# Variants of a minibinder against a Korravirus ssDNA-binding protein

The target is the Korravirus ssDNA-binding protein: MPKLNKKLAAAVETAEVVSGDFPLLDNGYYYAQLGDVEVQDGNYAPVWNATLENLHKQSTNEKASGKQWLRLNVVSDEKAPANYTNGDKKWASFHSMSQGQLRGFFEAFGYTPDSDTDEMRGEWALIKVGTRIISSGDRKGEKVNEVKSIGPVPDDFDSTELEPEGDDTF

The starting minibinder: SSEEERQKYLANFFLSKILMFAVNEGDRDRAMELGRDFLEDLLTGLMGPLTKEAFIELIEEHIEKNKDDEEAVSVLKEYLEYVKSQ

Backbone model:
């Protein structure tokens, strides 16, 4: 099994850890393409985890590194599940907000809510990216990006004006 | 204009998101922090042509839509007062 030499091991011990995440994006507006939409289990309803890729800063059309994710609660039932203990009024609010966010998601890509998200892959939307500090769990205190909002691209949007995809395998 | 309509879509999605944090997640402080940040972007022109007055109208629409949820109304009214004060 390979082993680092003593001098190299000492240098590595003081090195800054390189995470698997990309560097934080500047806050602001980005064009993004829809990638995969994966269904995940939520505490009370399914969650769609939509991948947003090929980000380009709206102000410069420059390619940004990495991907972003938008989580959407898919609350179809008007009645709360048995494990929901916050009351019927809060469930109704959760249901309403879920419907509004799902509608906003489909409309951002120019589609209707009866669409298959596979048909939406590769479509462009405008997203607002911000930063937050993780408040709990193993990553508590870590600064990460967050998709604050999504909407349709401008009418004059032209993907051929974006910075070409470069060698960005990093 | 179509640019103003696009900014309204962004703003409406955002307002739903802060309600989700405040009401569903129980994190009112995070909801207000995000709200203050969003307003700063609007006032500095990063949101484009969406006016403060148009944004106030959107918040009032959300208050009416959620009128049966006291916590949602409370959060939105607090945010609305903050927006008006800036």

However plausible, all structures and binding effects here are computed, not measured.

## Leu46→Phe

Leu46 lies in a loop of the starting binder, our first parent, which cannot be placed reliably on the target. Replacing it with phenylalanine has essentially no effect on predicted binding. The placement stays uncertain, and leucine is kept.

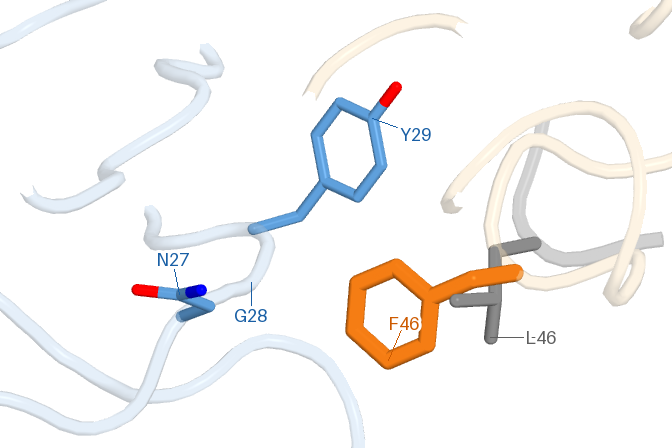
Leu46→Phe near target Asn27, Gly28 and Tyr29, with the old side chain gray, the new one orange and target residues blue. The close-ups each come from a single predicted structure, whose polar contacts are dashed; only those that persist from model to model count as bonds in the text.

## Phe13→Val

Phe13, in the binder's first helix, likewise has no assignable contacts. For binding to the target, valine here is predicted to be detrimental. Lost hydrophobic surface may be responsible, but there is no dependable complex to show it.

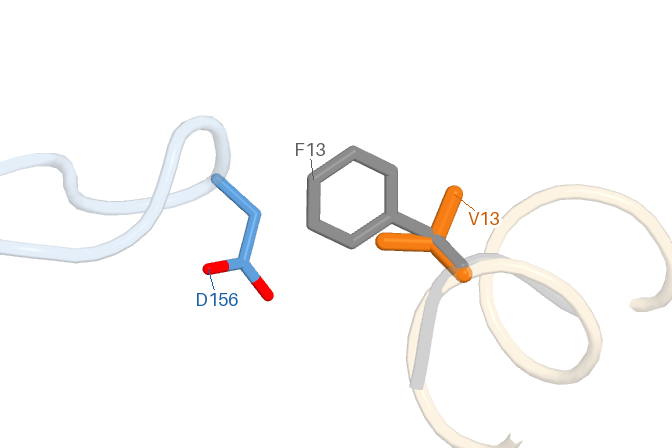
Phe13→Val with target Asp156, the old binder superimposed on the new pose.

## Phe13→Thr

The same phenylalanine now becomes threonine. The computed effect on binding is negative. Docking remains unresolved, though threonine and valine are both small and β-branched, which may suit this helical position poorly.

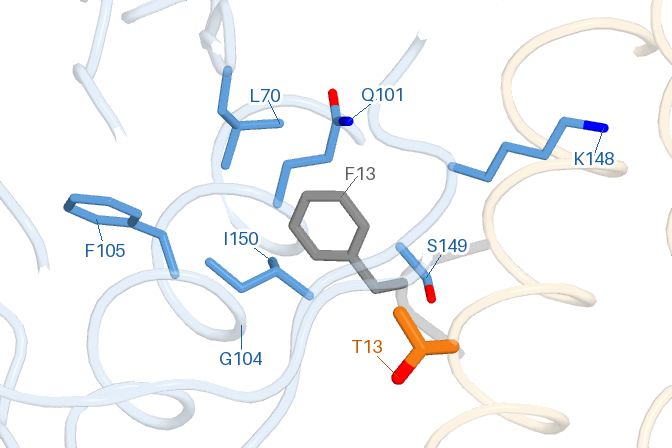
Phe13→Thr among target residues including Leu70, Gln101, Phe105 and Ile150.

## Asp41→Asn

Asparagine removes the charge from Asp41 in the binder's second helix, whose partners are undefined. This is expected to make the binder inferior to the parent. The carboxylate may matter, but neither complex is reliable enough to say why.

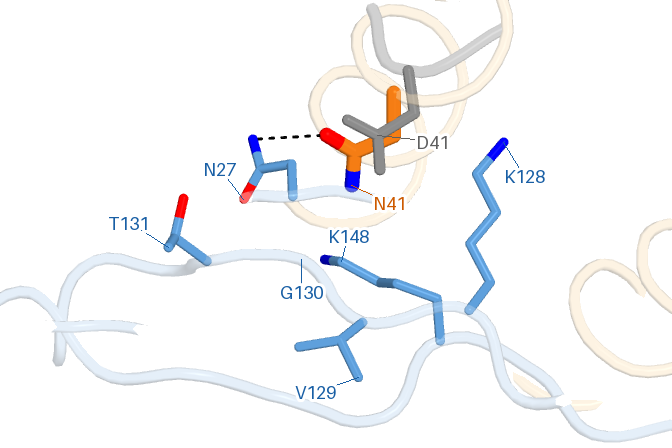
Asp41→Asn near target Asn27, Lys128 and Lys148, the old binder superimposed on the new pose.

## Ser16→Asn

Ser16, in the first helix and also without established contacts, changes to asparagine. What follows for predicted binding is enhancement, and this variant becomes the parent. The binder now has a defined placement, with Asn16 resting against target Met97 and hydrogen-bonding to its backbone. The longer amide probably reaches a main-chain partner that serine cannot.

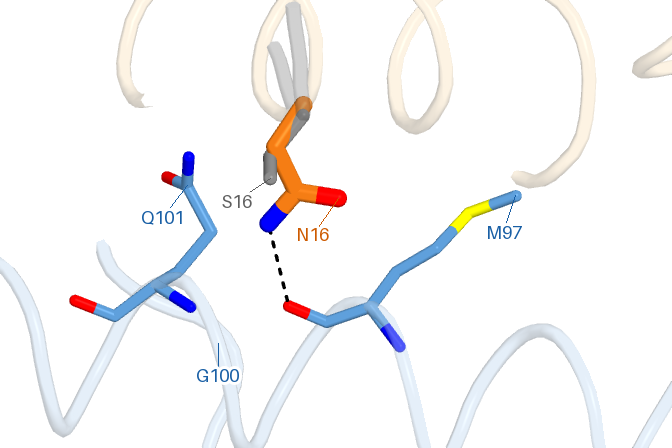
Ser16→Asn beside target Met97, Gly100 and Gln101.

## Val23→Met

Further along that helix, Val23 only grazes target Lys90. Methionine here greatly weakens predicted binding. The complex becomes uncertain again, so I can only suggest that the longer side chain lacks room against the target helix.

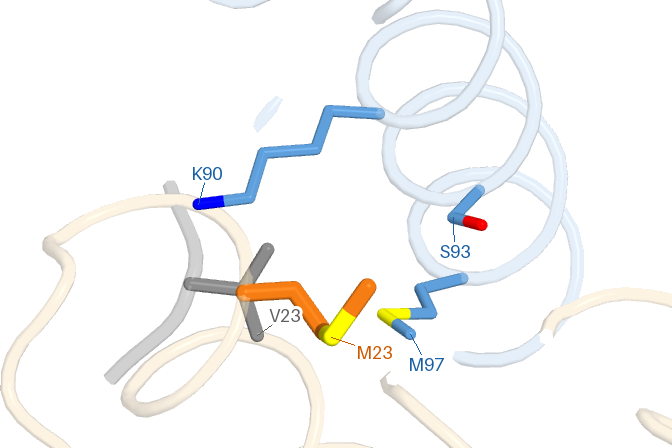
Val23→Met near target Lys90, Ser93 and Met97.

## Arg6→Lys

Arg6, early in the first helix, lies against target Val153 and Pro154. For modelled binding, lysine is strongly beneficial, and it is carried forward. Lys6 contacts target Pro152, hydrogen-bonds to the Val153 backbone and forms a salt bridge with Asp155. Since the charge is unchanged, the gain probably reflects a better fit to this loop.

Binder Glu3 also engages target Pro154 and Asp155, while binder Gln7 loses its hydrogen bond to target Tyr29 and binder Tyr9 lets go of target Gly104.

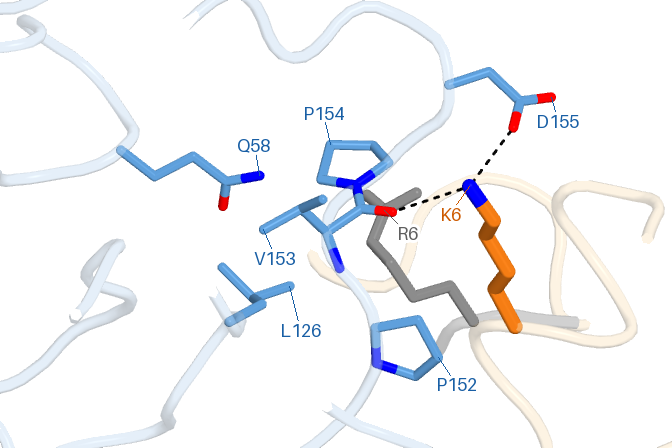
Arg6→Lys beside target Pro152, Val153, Pro154 and Asp155.

## Asn24→Ala

Alanine shortens Asn24, a first-helix residue leaning on target Phe94. The predicted effect on binding is negative. Alanine still touches Phe94, and binder Lys17 gains a hydrogen bond to the backbone of target Val147, so the contacts do not explain the loss.

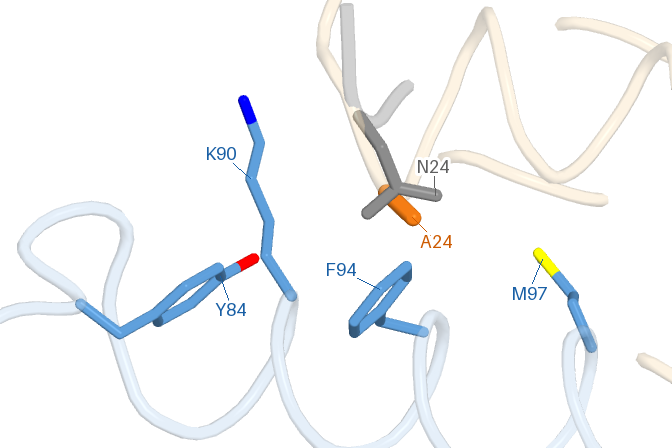
Asn24→Ala with target Tyr84, Lys90, Phe94 and Met97.

## Glu3→His

Near the binder's N-terminus, Glu3 touches target Pro154 and hydrogen-bonds to the backbone of Asp155, despite their like charges. Histidine is expected to make the binder far inferior to the parent. It only brushes Asp155, and the backbone of binder Phe14 loses its hydrogen bond to target Ser149. Holding the loop apparently outweighs relieving the repulsion.

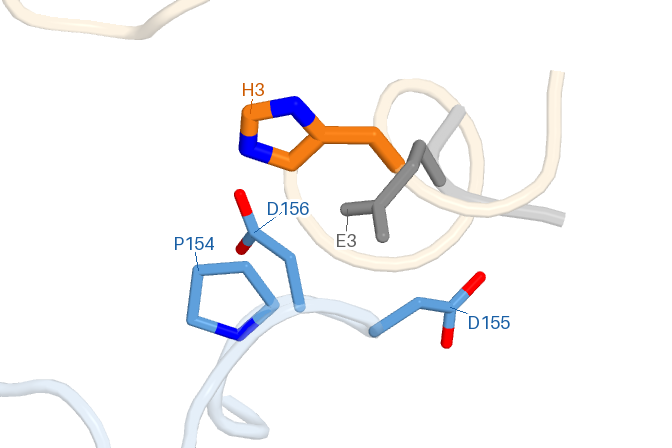
Glu3→His near target Pro154, Asp155 and Asp156.

## Phe38→Gly

In the second helix, Phe38, which lies against target Lys128, changes to glycine. What follows for predicted binding is severe impairment. No reliable placement survives, perhaps because glycine both removes the ring's packing and destabilizes the helix.

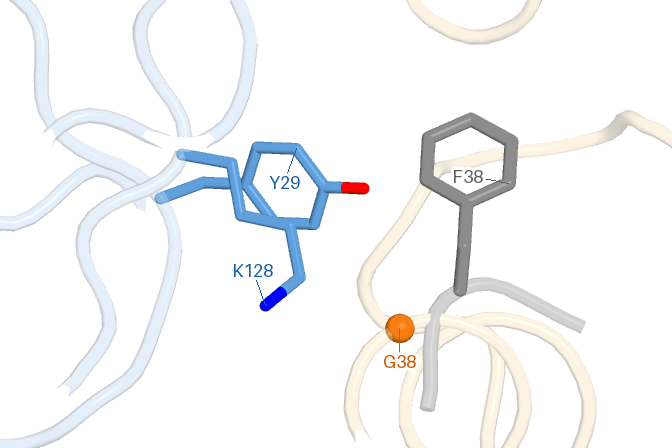
Phe38→Gly beside target Tyr29 and Lys128.

## Glu3→Val

The parent's Glu3 still holds target Pro154 and the Asp155 backbone. Replacing it with valine sharply weakens computed binding. Valine makes no persistent target contact, and the bond from binder Phe14 to target Ser149 again disappears. Together with histidine, this suggests that glutamate helps seat the first helix well beyond its own turn.

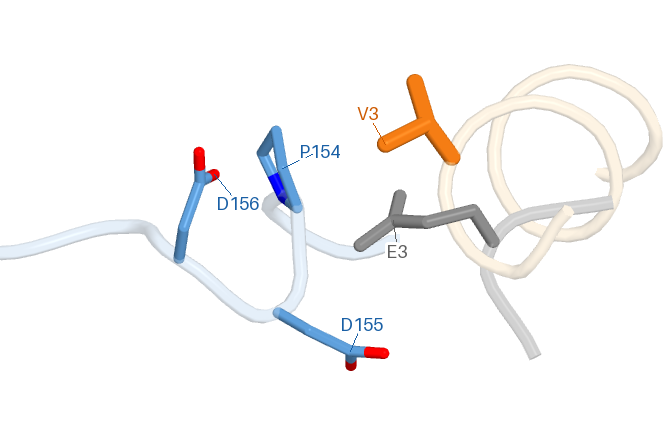
Glu3→Val near target Pro154, Asp155 and Asp156.

## Tyr9→Ile

Tyr9, in the first helix, sits against target Glu107 and Pro152. For binding to the target, isoleucine is predicted to be highly beneficial, and it joins the parent. It keeps both partners. Elsewhere, binder Met47 leaves target Tyr29, and binder Arg30 approaches the similarly charged target Lys148. None of this obviously explains the gain, though a compact side chain may fit more comfortably than the ring.

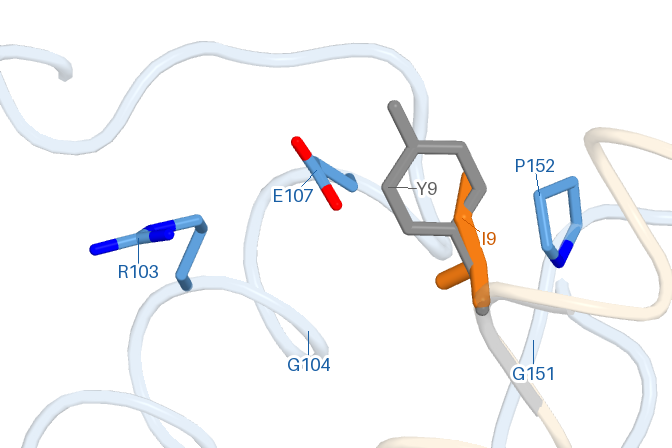
Tyr9→Ile among target residues including Gly104, Glu107 and Pro152.

## Leu10→His

Histidine replaces neighbouring Leu10, which nestles among target Tyr29, Leu126 and the strand from Ser149 to Gly151, its backbone hydrogen-bonded to Ser149. The modelled effect on binding is negative. Histidine keeps those neighbours and bonds to Ser149 and the Gly151 backbone. Other contacts rearrange: binder Asp37 gains a salt bridge to target Lys148, for instance, but binder Phe14 and Phe38 lose target Ser149 and Lys128, respectively. The new bonds probably cannot repay burying a polar ring.

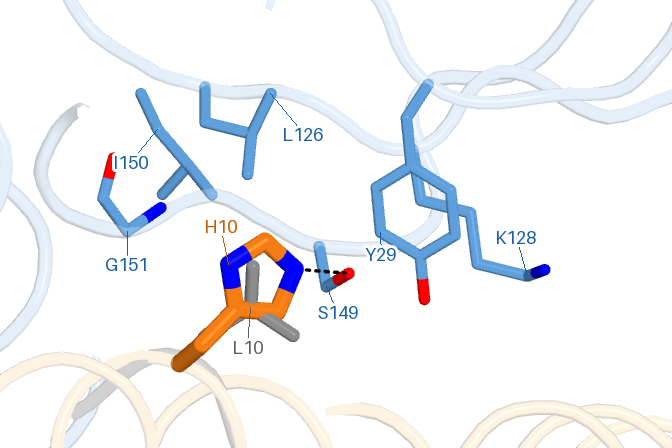
Leu10→His among target residues including Tyr29, Leu126, Ser149 and Gly151.

## Asn66→Phe

Asn66, in the third helix, makes only glancing contact with target Ser93 and Met97. Phenylalanine is expected to leave the binder roughly on par with the parent, so asparagine stays. The ring packs against both residues and target Ser96, but extra contact here seems to be worth little.

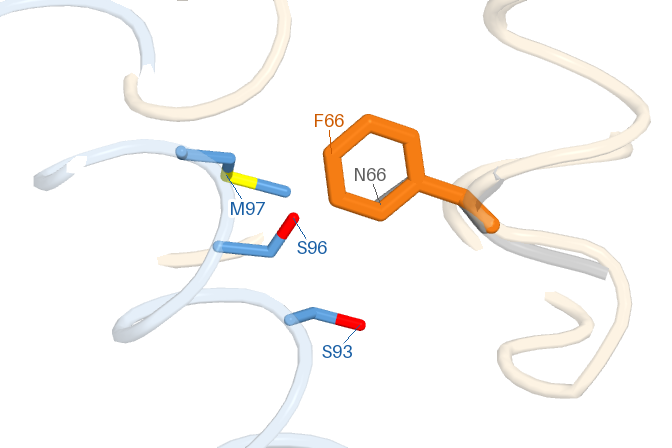
Asn66→Phe beside target Ser93, Ser96 and Met97.

## Asp41→Trp

In the current parent, Asp41 touches and hydrogen-bonds to target Tyr29 and forms a salt bridge with Lys128. It changes to tryptophan, and a large impairment of predicted binding follows. Only the packing against Tyr29 remains. With the earlier asparagine variant, this suggests that the site needs the carboxylate.

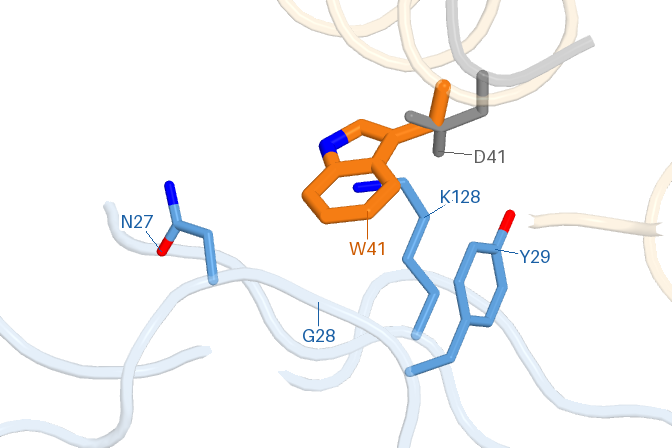
Asp41→Trp with target Asn27, Gly28, Tyr29 and Lys128.

## Phe13→Glu

The parent's Phe13 occupies a pocket formed by target Leu70, Leu72, Gln101, Gly104, Ser149 and Ile150. Glutamate here greatly weakens predicted binding. It hydrogen-bonds to Gln101 and the Ile150 backbone but abandons both leucines, while binder Leu10 loses target Tyr29 and Leu126. The pocket appears to favor a large hydrophobic group, consistent with the valine and threonine variants.

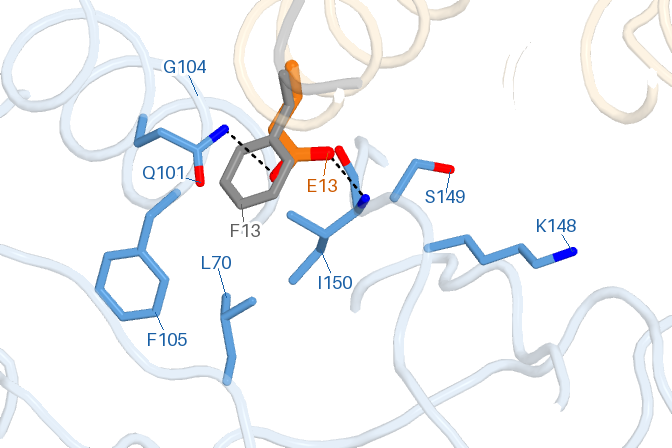
Phe13→Glu among target residues including Leu70, Gln101, Ser149 and Ile150.

## Asp69→Leu

Asp69, in a binder loop, touches and hydrogen-bonds to target Ser93. For computed binding, leucine is about neutral, and it is not kept. It lies against target Lys89 and Lys90 instead, and binder Met47 regains target Tyr29. The new packing may simply offset the lost hydrogen bond.

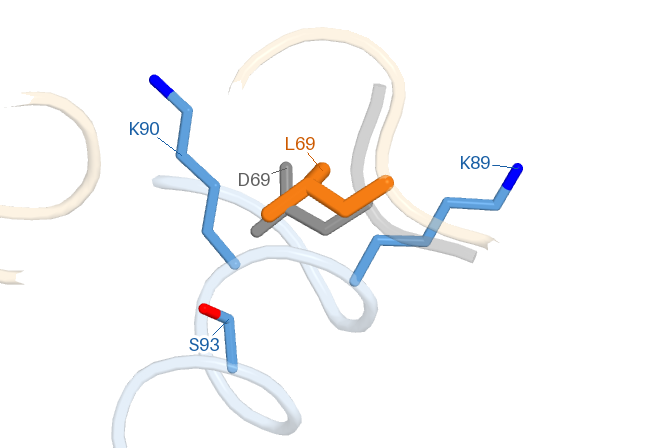
Asp69→Leu near target Lys89, Lys90 and Ser93.

## What this target wants from a binder

The best variant combines Ser16→Asn, Arg6→Lys and Tyr9→Ile. Its interface is confidently modelled, and it is predicted to bind far better than the start.

Its sequence: SSEEEKQKILANFFLNKILMFAVNEGDRDRAMELGRDFLEDLLTGLMGPLTKEAFIELIEEHIEKNKDDEEAVSVLKEYLEYVKSQ

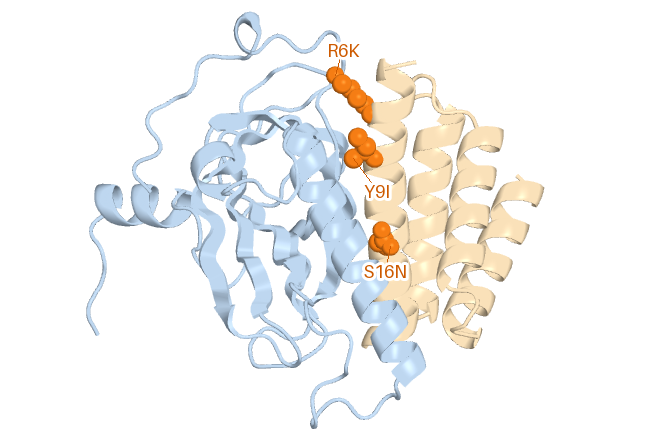
The final complex, with the target pale blue, the binder pale orange and side chains that differ from the start as orange spheres.

The predictions favor an interface carried mainly by the binder's first helix. Its centre is hydrophobic: a large aromatic at position 13 reaches target Leu70, Leu72 and Ile150, leucine at 10 meets Tyr29 and Leu126, and a compact isoleucine at 9 lies against Glu107 and Pro152.

Specific polar residues flank that centre. Binder Glu3 and Lys6 hold the target loop from Pro152 to Asp155. Asparagine is favored at binder position 16, where it ends up packed against target Met97 and Gln101, and at 24, beside target Phe94. From the second helix, the predictions favor the ring of Phe38 against target Lys128 and a carboxylate at 41 engaging both Lys128 and Tyr29.

They argue against polar replacements at binder positions 10 and 13, shrinking 13, 24 or 38, lengthening Val23 to methionine, and giving up the acids at 3 and 41. The hydrophobic replacements tried at 66 and 69 make new contacts but bring no clear predicted benefit.